The target is an AsnC family transcriptional regulator protein from Thermoplasmatales.

Target sequence: MDDLDLKIIREIRNNGKASIREIARRCSVSPGTVRNRIIEMEKEHIIIGFKARLQGKKIGMEEAILGLDVSPEHYFETLESIKNLNFISEVYSTSGDHSAIAIIECNENEMNKCISQILKINGVRNVYPSLVNTVIK

Starting binder sequence: GREEEMREILRELKRLIRPAVAASDLEEFKRRARRFFADVARQPFGDDEQVETLRNLLEGWFDQGRFDKLRDFLEGMLR

The two are predicted to dock like this:
């Protein structure tokens, strides 16, 4: 990780819609250089993905932030099972009141079904939902 | 193969963990936990992504002073 990589990261964070060419211009390097650096950062799991931030209710979706109590015995295999559910947007390993946090996006009126599917996974001991009313930032 | 390698890594983690879990008082637990974190970092498997994630999880609770969470998780790993 060098100064150019950090500058590329800053540009992406400032404008997620910026093209490779725009980033290259702002960083005073070639588009090929920017592309290669992004590919390498993805390989190293420095950049873990790209996605839009959405007001879920405006598109008929319900969103929740879930505290997850995951069995220590089967921690990683349980997290793998969780992340493979199609309504899981994000999963975090966390050192807090919970050993993992998940962000889920469910169709309207299906939140209880989504939570029930998570509870059925071997290794999930409890789920503590916080329903998202409005995304403020 | 890879399954055997992961089972061996988990077995070694369980072996390294036992002294920290067995500690009889808080200061002894803290001292053993610090030794455990250092020992894991020195092992050949210390660069494994899952091992690094586990170490970060446990150190995160340690740094926050959440020693009950840390101990409960370590005990669960030994089951």
């Amino acid at each position: 990780m060098d100064d150019l990589d950090l500058k590329i990261i800053r540009e992406i964070r400032n404008n997620g819609k910026a093209s490779i060419r725009e980033i290259a211009r702002r960083c005073s390097v070639s588009p090929g250089t920017v592309r290669n650096r992004i590919i390498e950062m993805e390989k190293e799991h420095i950049i873990i993905g790209f996605k839009a931030r959405l007001q879920g209710k405006k598109i008929g979706m319900e969103e929740a932030i879930l505290g997850l109590d995951v069995s220590p015995e089967h921690y990683f295999e349980t997290l793998e099972s969780i992340k493979n559910l199609n309504f899981i947007s994000e999963v975090y390993s966390t050192s807090g009141d919970h050993s993992a946090i998940a962000i889920i996006e469910c169709n309207e009126n299906e939140m209880n079904k989504c939570i029930s599917q998570i509870l059925k996974i071997n290794g999930v001991r409890n789920v503590y939902p916080s329903l998202v009313n409005t995304v403020i930032k | 193969g890879r399954e055997e390698e992961m089972r061996e890594i988990l077995r070694e983690l369980k072996r390294l963990i036992r002294p920290a879990v067995a500690a009889s008082d808080l200061e002894e637990f803290k001292r053993r936990a610090r030794r455990f974190f250092a020992d894991v970092a020195r092992q050949p498997f210390g660069d494994d992504e899952q091992v690094e994630t586990l170490r970060n999880l446990l150190e995160g609770w340690f740094d926050q002073g959440r020693f009950d969470k840390l101990r409960d998780f370590l005990e669960g790993m030994l089951r």

All structures and outcomes described here are computed from a structural model, and none has been verified by measurement.

Under the Gly60→Asp variant, interaction with the target is predicted to be strongly disfavoured relative to the starting design, which serves as the reference. Gly60, in the binder's third helix, only grazes the target's Ser95, and with aspartate there the model finds no reliable pose. Glycine probably lets the helix lie close to this target loop, leaving little room for a charged side chain.

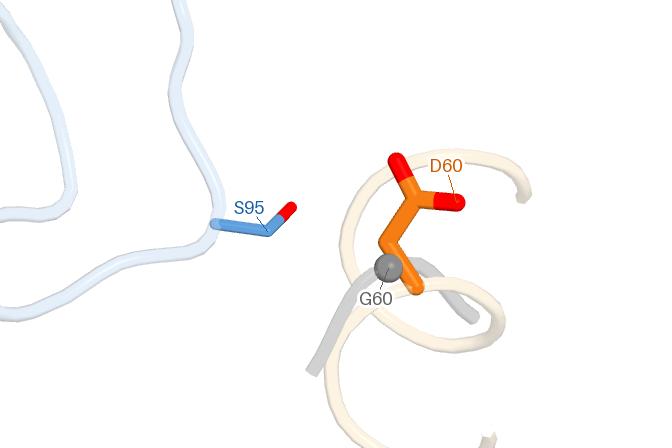
Gly60→Asp beside the target's Ser95, with the old residue in gray, the new side chain in orange and the target in blue. Only one of the repeated predictions is pictured each time, with dashes for its possible hydrogen bonds; the discussion ignores those that don't recur across predictions.

Compared with the reference, the binder carrying Gln50→Phe/Trp61→Asn shows a large loss of predicted affinity. Both sites lie in the third helix. Gln50 rests against the target's Phe76, while Trp61 covers the target's Ser95 and Ser99 and hydrogen-bonds to the backbone of Gly96. The variant has no dependable placement. Losing the broad indole ring is a plausible cause, although the edits cannot be judged separately.

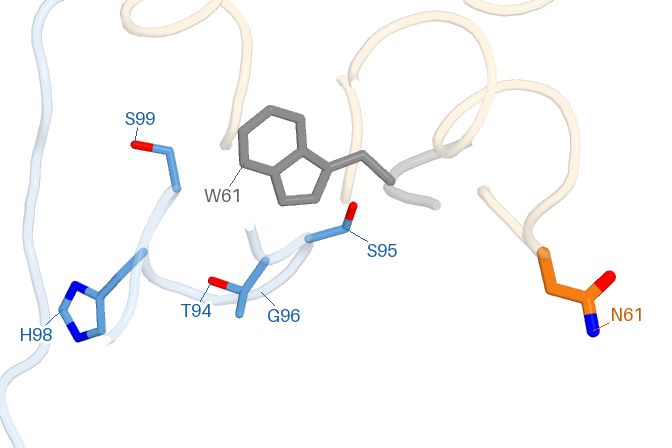
Trp61→Asn, with the variant laid onto the earlier design's pose, near the target's Thr94, Ser95, Gly96, His98 and Ser99.

The binder with Leu54→Tyr/Leu57→Tyr is expected to bind far less avidly than the reference. These leucines sit about a turn apart on the third helix, Leu54 against the target's Phe76 and Leu57 against its Tyr75 and Ser95. No convincing complex emerges with the tyrosines, whose rigid rings may together be too bulky for this face of the helix.

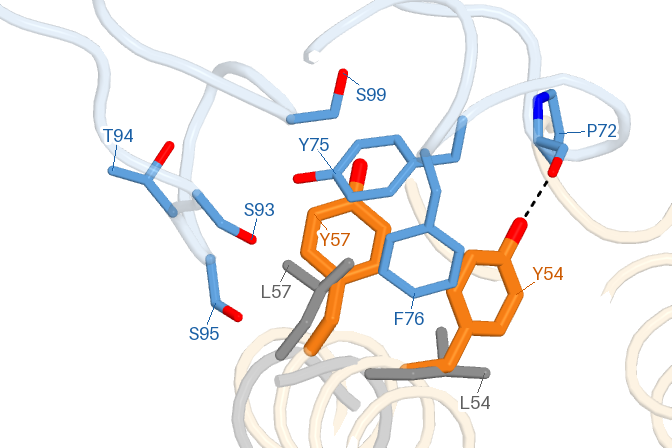
Leu54→Tyr/Leu57→Tyr with the target's Pro72, Tyr75, Phe76, Ser93, Thr94, Ser95 and Ser99.

With Leu57→Met/Phe67→Tyr, interaction with the target is predicted to be favoured, and this variant becomes the reference. Met57 keeps the leucine's packing on the target's Tyr75 and its backbone hydrogen bond to Ser95, but its side chain now lies against Ser99 in place of Ser95. Position 67, in the fourth helix, has no lasting target contact before or after, and the binder's Glu49 gives up a hydrogen bond to the target's His45. Methionine is longer than leucine and unbranched, so it may follow the surface better, though the gain belongs to the pair of edits.

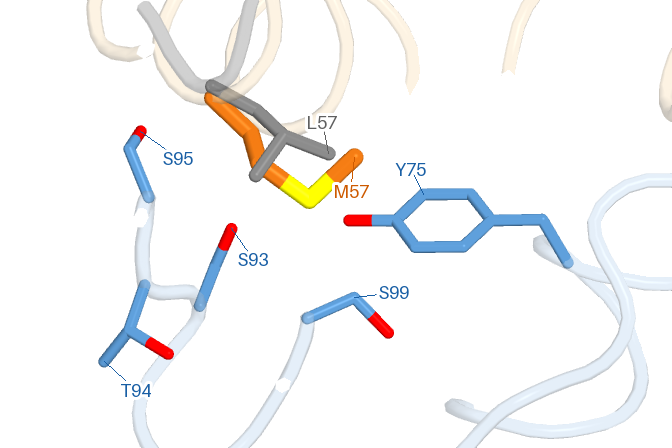
Leu57→Met among the target's Tyr75, Ser93, Thr94, Ser95 and Ser99.

Relative to this reference, the binder carrying Leu54→Tyr shows a loss of modelled affinity. Leu54 here touches both Tyr75 and Phe76 of the target, and tyrosine does too. However, Met6 and Leu13 of the binder's first helix lose their hold on Phe76. The binder's Thr53 picks up Phe76 and its Phe73 reaches Ser99, apparently without making up the difference. The larger ring seems to disturb the nonpolar cluster around the target's Phe76.

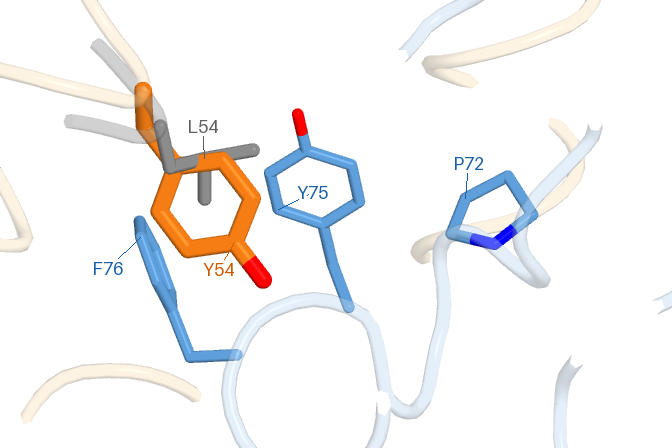
Leu54→Tyr next to the target's Pro72, Tyr75 and Phe76.

The binder with Phe73→Leu is predicted to bind much less avidly than the reference. From the fourth helix, Phe73 spans the target's Pro72 and Tyr75, whereas leucine reaches only Pro72. Other binder residues slip as well: Leu13 leaves Phe76, Leu54 leaves Tyr75 and Met57 leaves Ser99. Although Glu49 and Thr53 gain contacts, the flat phenyl ring appears to provide a fit that a smaller, branched group cannot.

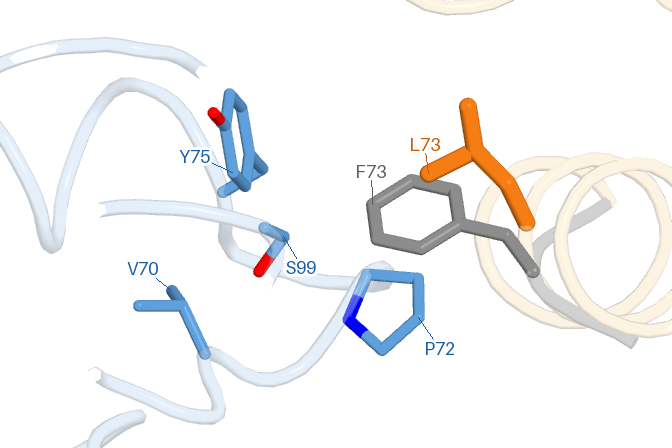
Phe73→Leu facing the target's Val70, Pro72, Tyr75 and Ser99.

Under Glu49→Asp/Met77→Phe, the computed interaction is disfavoured. Glu49, in the third helix, only brushes the target's His45, and the shorter aspartate has no steady partner. In the fourth helix, Phe77 retains methionine's contact with the target's Pro72 and adds Phe76. Yet while the binder's Thr53 also gains Phe76, Met6 and Leu13 lose it, and Leu54 loses Tyr75. The new ring may displace better packing, but the aspartate could share the blame.

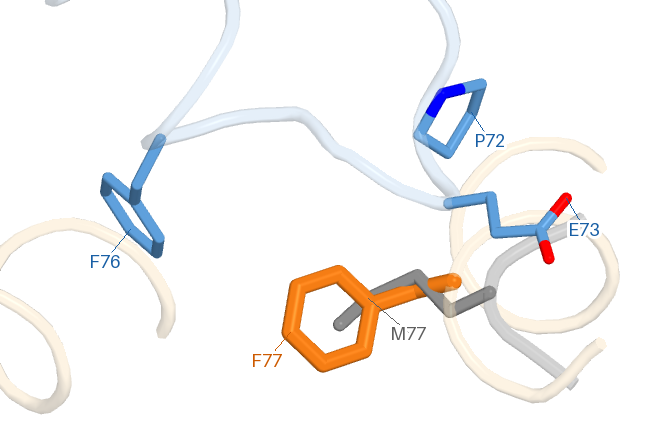
Met77→Phe near the target's Pro72, Glu73 and Phe76.

Against the reference, the binder carrying Arg66→Thr shows a steep fall in predicted affinity. Arg66 sits in the loop between the third and fourth helices and forms a salt bridge with the target's Asp97. Threonine has neither the charge nor the reach to replace it, and the model cannot place this variant with confidence.

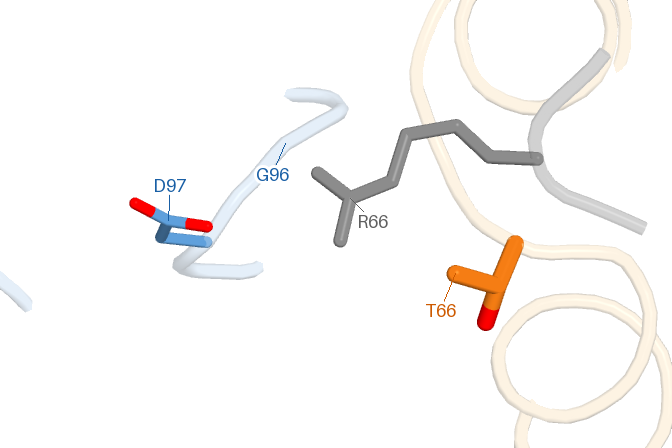
Arg66→Thr beside the target's Gly96 and Asp97.

The binder with Trp61→Phe/Arg66→Tyr is expected to bind far more weakly than the reference. Phe61 lies against the target's Ser95 and Gly96 and makes a backbone hydrogen bond with Ser95, but lacks tryptophan's contact with Ser99 and its hydrogen bond to Gly96. Tyr66 leans on Gly96 and forms no salt bridge. The binder's Lys69 takes over the pairing with Asp97, moving its hydrogen bond from that residue's backbone to Gly96's, and Met57 loses Ser99. This rearranged network seems a poor substitute, whichever edit matters more.

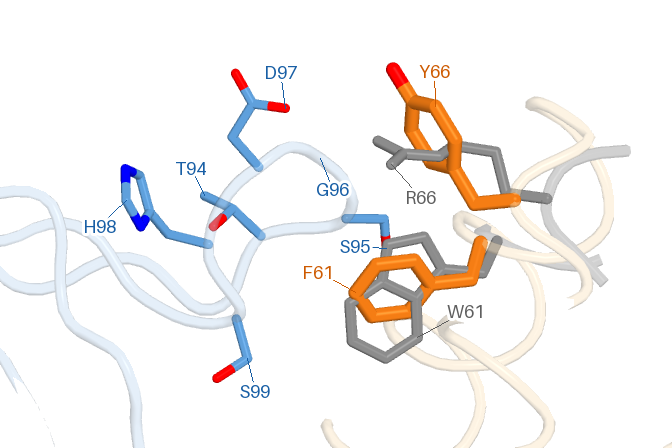
Trp61→Phe/Arg66→Tyr along the target's Thr94, Ser95, Gly96, Asp97, His98 and Ser99.

Under the Leu54→Phe variant, interaction is predicted to be strongly disfavoured. The ring touches the target's Phe76 but not Tyr75, and the binder's Leu13 again loses Phe76, while Glu49 and Thr53 gain contacts. As with tyrosine, an aromatic group seems to fit this site less well than leucine. Phenylalanine's failure to keep Tyr75 may explain its heavier penalty.

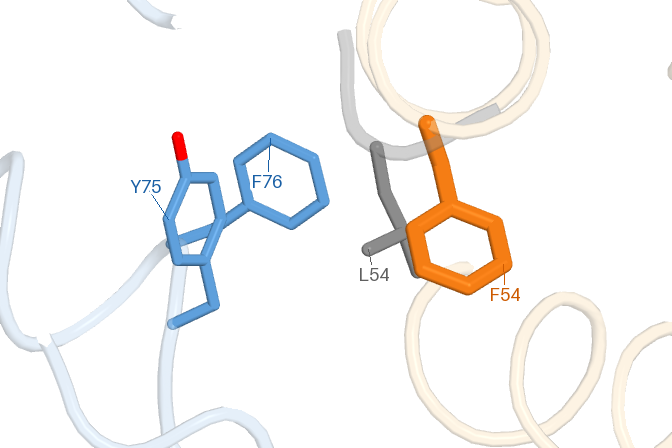
Leu54→Phe against the target's Tyr75 and Phe76.

Compared with the reference, the binder carrying Arg66→Gln shows a loss of computed affinity. Neutral glutamine merely skims the target's Ser95, Gly96 and Asp97, so the salt bridge disappears. The binder's Lys69 now touches Gly96 but loses its hydrogen bond to the Asp97 backbone. Farther away, Leu13 and Leu54 let go of the target's Phe76 and Tyr75, respectively, suggesting that arginine helps set the position of the whole binder.

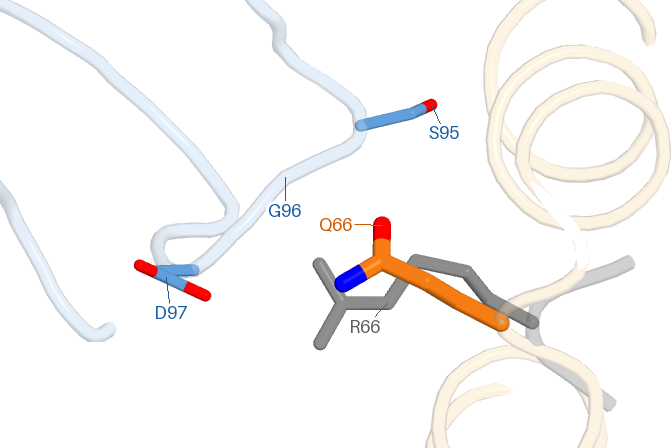
Arg66→Gln near the target's Ser95, Gly96 and Asp97.

The binder with Pro19→Glu is expected to bind about as avidly as the reference. Neither residue at this first-helix position makes sustained contact with the target. Glutamate generally suits a helix better than proline, but no advantage appears here, and the edit is not carried forward.

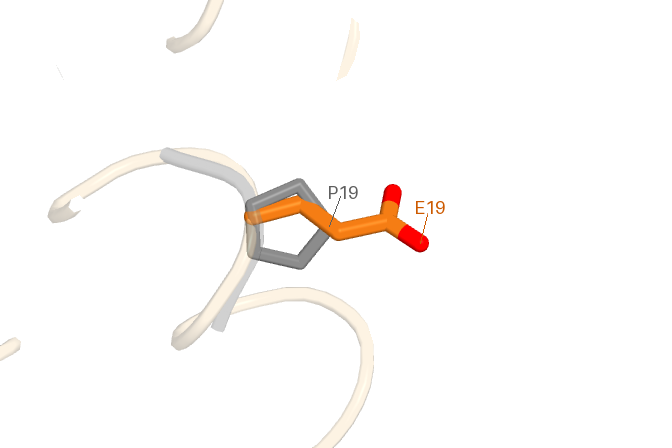
Pro19→Glu, with no target residue close enough to be drawn.

With Arg66→Glu, the modelled interaction is disfavoured. Glutamate, which carries the same charge as the target's Asp97, finds no steady partner. The binder's Lys69 trades its hydrogen bond to the Asp97 backbone for a salt bridge, and Leu13 and Leu54 lose the same contacts as with glutamine. Lysine may partly compensate. Still, reversing the charge costs less than introducing threonine, so charge alone cannot account for the results at this position.

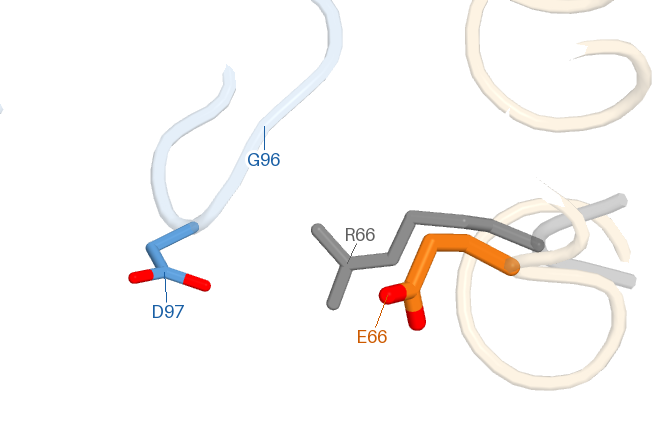
Arg66→Glu beside the target's Gly96 and Asp97.

Relative to the reference, the binder carrying Phe73→Tyr shows a large drop in predicted affinity. The edit adds only a hydroxyl to the ring that meets the target's Pro72 and Tyr75, yet no trustworthy pose remains. There may be no space or hydrogen-bond partner for that group. Together with the leucine result, this suggests a site closely matched to phenylalanine.

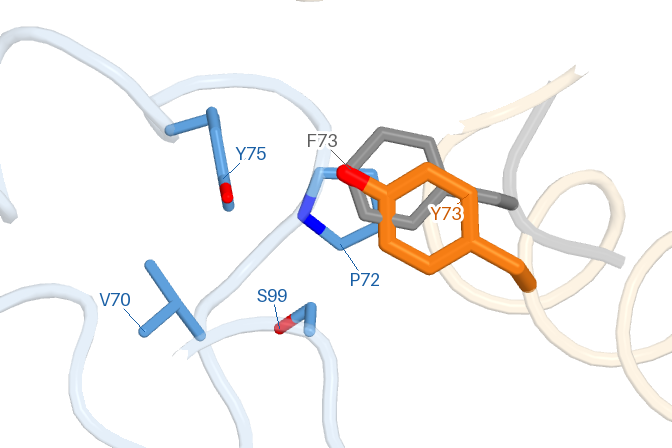
Phe73→Tyr facing the target's Val70, Pro72, Tyr75 and Ser99.

The binder with Gly76→Tyr is predicted to bind far less avidly than the reference. This fourth-helix glycine lies just within reach of the target's Pro72 and Glu73, and tyrosine packs against both. The binder's Glu49 and Thr53 also gain contacts, but Met6 and Leu13 come away from the target's Phe76, and Leu54 from Tyr75. The added bulk probably acts as a wedge, shifting the binder off its better contacts.

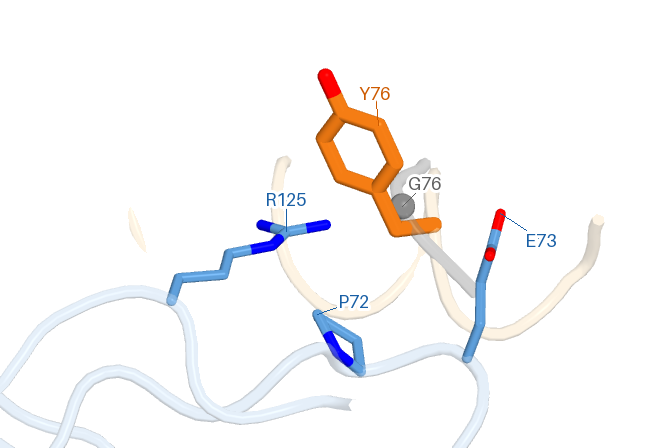
Gly76→Tyr with the target's Pro72, Glu73 and Arg125.

Under Leu54→Phe/Trp61→Ser, interaction is predicted to be heavily disfavoured, and the model settles on no reliable complex. Phe54 is already costly alone. Serine is also too small to cover the target's Ser95 and Ser99 as tryptophan does, although its own share of the loss cannot be separated.

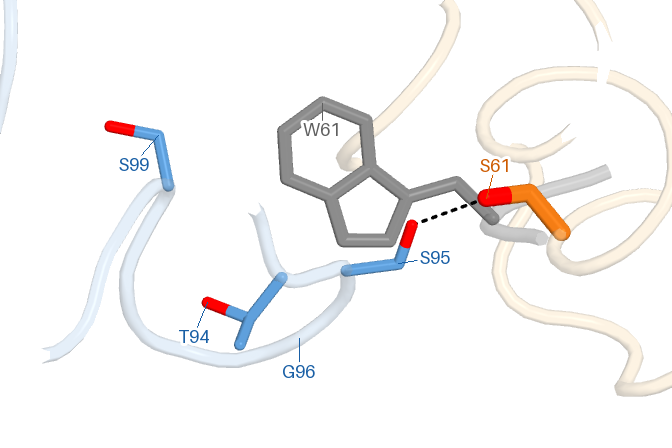
Trp61→Ser near the target's Thr94, Ser95, Gly96 and Ser99.

Compared with the reference, the binder carrying Arg7→Ala shows a gain in predicted affinity, and it becomes the new reference. Neither arginine nor alanine at this first-helix position touches the target steadily, so the contacts do not explain the gain. Alanine favours helical structure and might steady the segment bearing the binder's Met6 and Leu13, but that is conjecture.

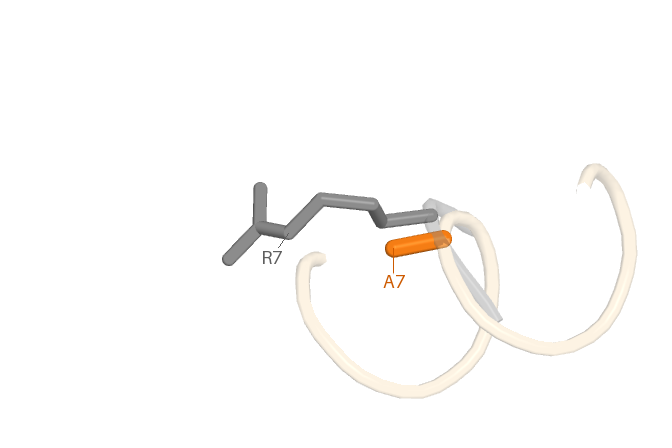
Arg7→Ala, with no target residue near enough to be shown.

The binder with Leu54→Ile/Met77→Ile is expected to bind much less avidly than this reference. Ile54 keeps the target's Phe76 but loses Tyr75, while Ile77 still meets Pro72. The binder's Leu13 leaves Phe76, Gln64 stops packing against Ser95, and Arg66 loses a hydrogen bond to the Gly96 backbone. Its Arg79 also approaches the target's Arg125, bringing like charges together. Isoleucine branches close to the backbone and may fit these helical sites poorly, though neither edit is isolated.

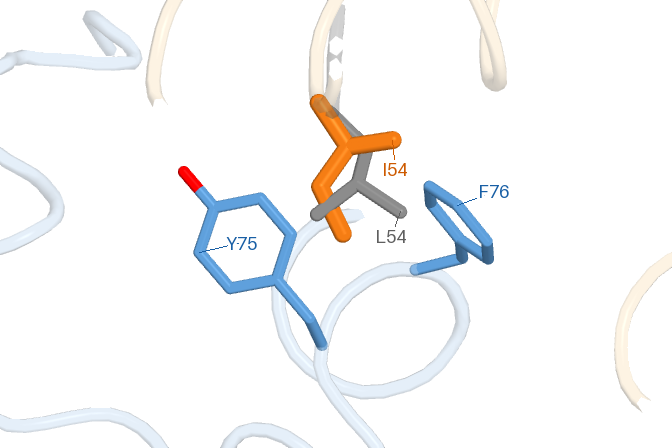
Leu54→Ile against the target's Tyr75 and Phe76.

The best design overall carries Arg7→Ala/Leu57→Met/Phe67→Tyr. It has a confidently modelled interface and is predicted to bind far better than the starting design.

Final binder sequence: GREEEMAEILRELKRLIRPAVAASDLEEFKRRARRFFADVARQPFGDDEQVETLRNMLEGWFDQGRYDKLRDFLEGMLR

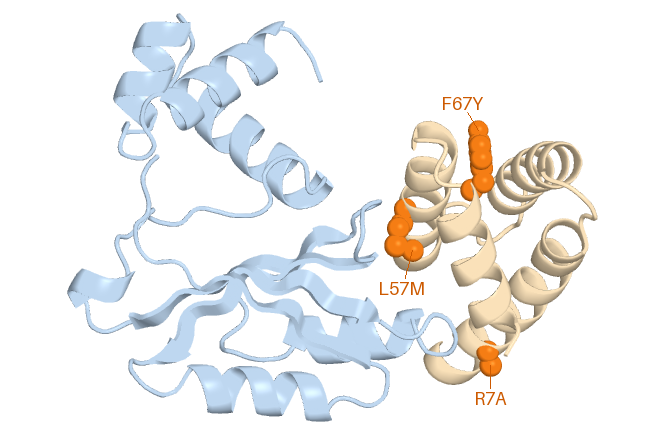
The whole final complex, with the target in pale blue, the binder in pale orange and the side chains that differ from the start as orange spheres.

The predictions favour a binder that fits two neighbouring regions of this target. At the largely nonpolar patch of Pro72, Tyr75 and Phe76, they favour leucine at binder position 54, phenylalanine at 73 and a flexible methionine at 77, with Met6, Leu13 and Gln50 gathered around the target's Phe76. Methionine at 57, tested together with Tyr67, links the target's Tyr75 to Ser99.

At the target's loop from Ser95 to Asp97, the predictions favour side chains that can hydrogen-bond to the backbone. The binder's Trp61 does so while supplying a broad packing surface, supported by Gln64 and Lys69. Position 66 is best served by arginine, whose long, positive side chain pairs with Asp97 and also reaches Gly96. Away from the interface, alanine is preferred to arginine at position 7.

The predictions argue against aromatic rings at binder position 54, a smaller or hydroxylated side chain at 73, the loss of Arg66, and charge or bulk in place of Gly60 and Gly76, respectively. Every variant lacking Trp61 also fares badly, though always alongside another edit. Above all, they favour preserving the existing fit around the target's Tyr75 and Phe76 over adding contacts that disturb it.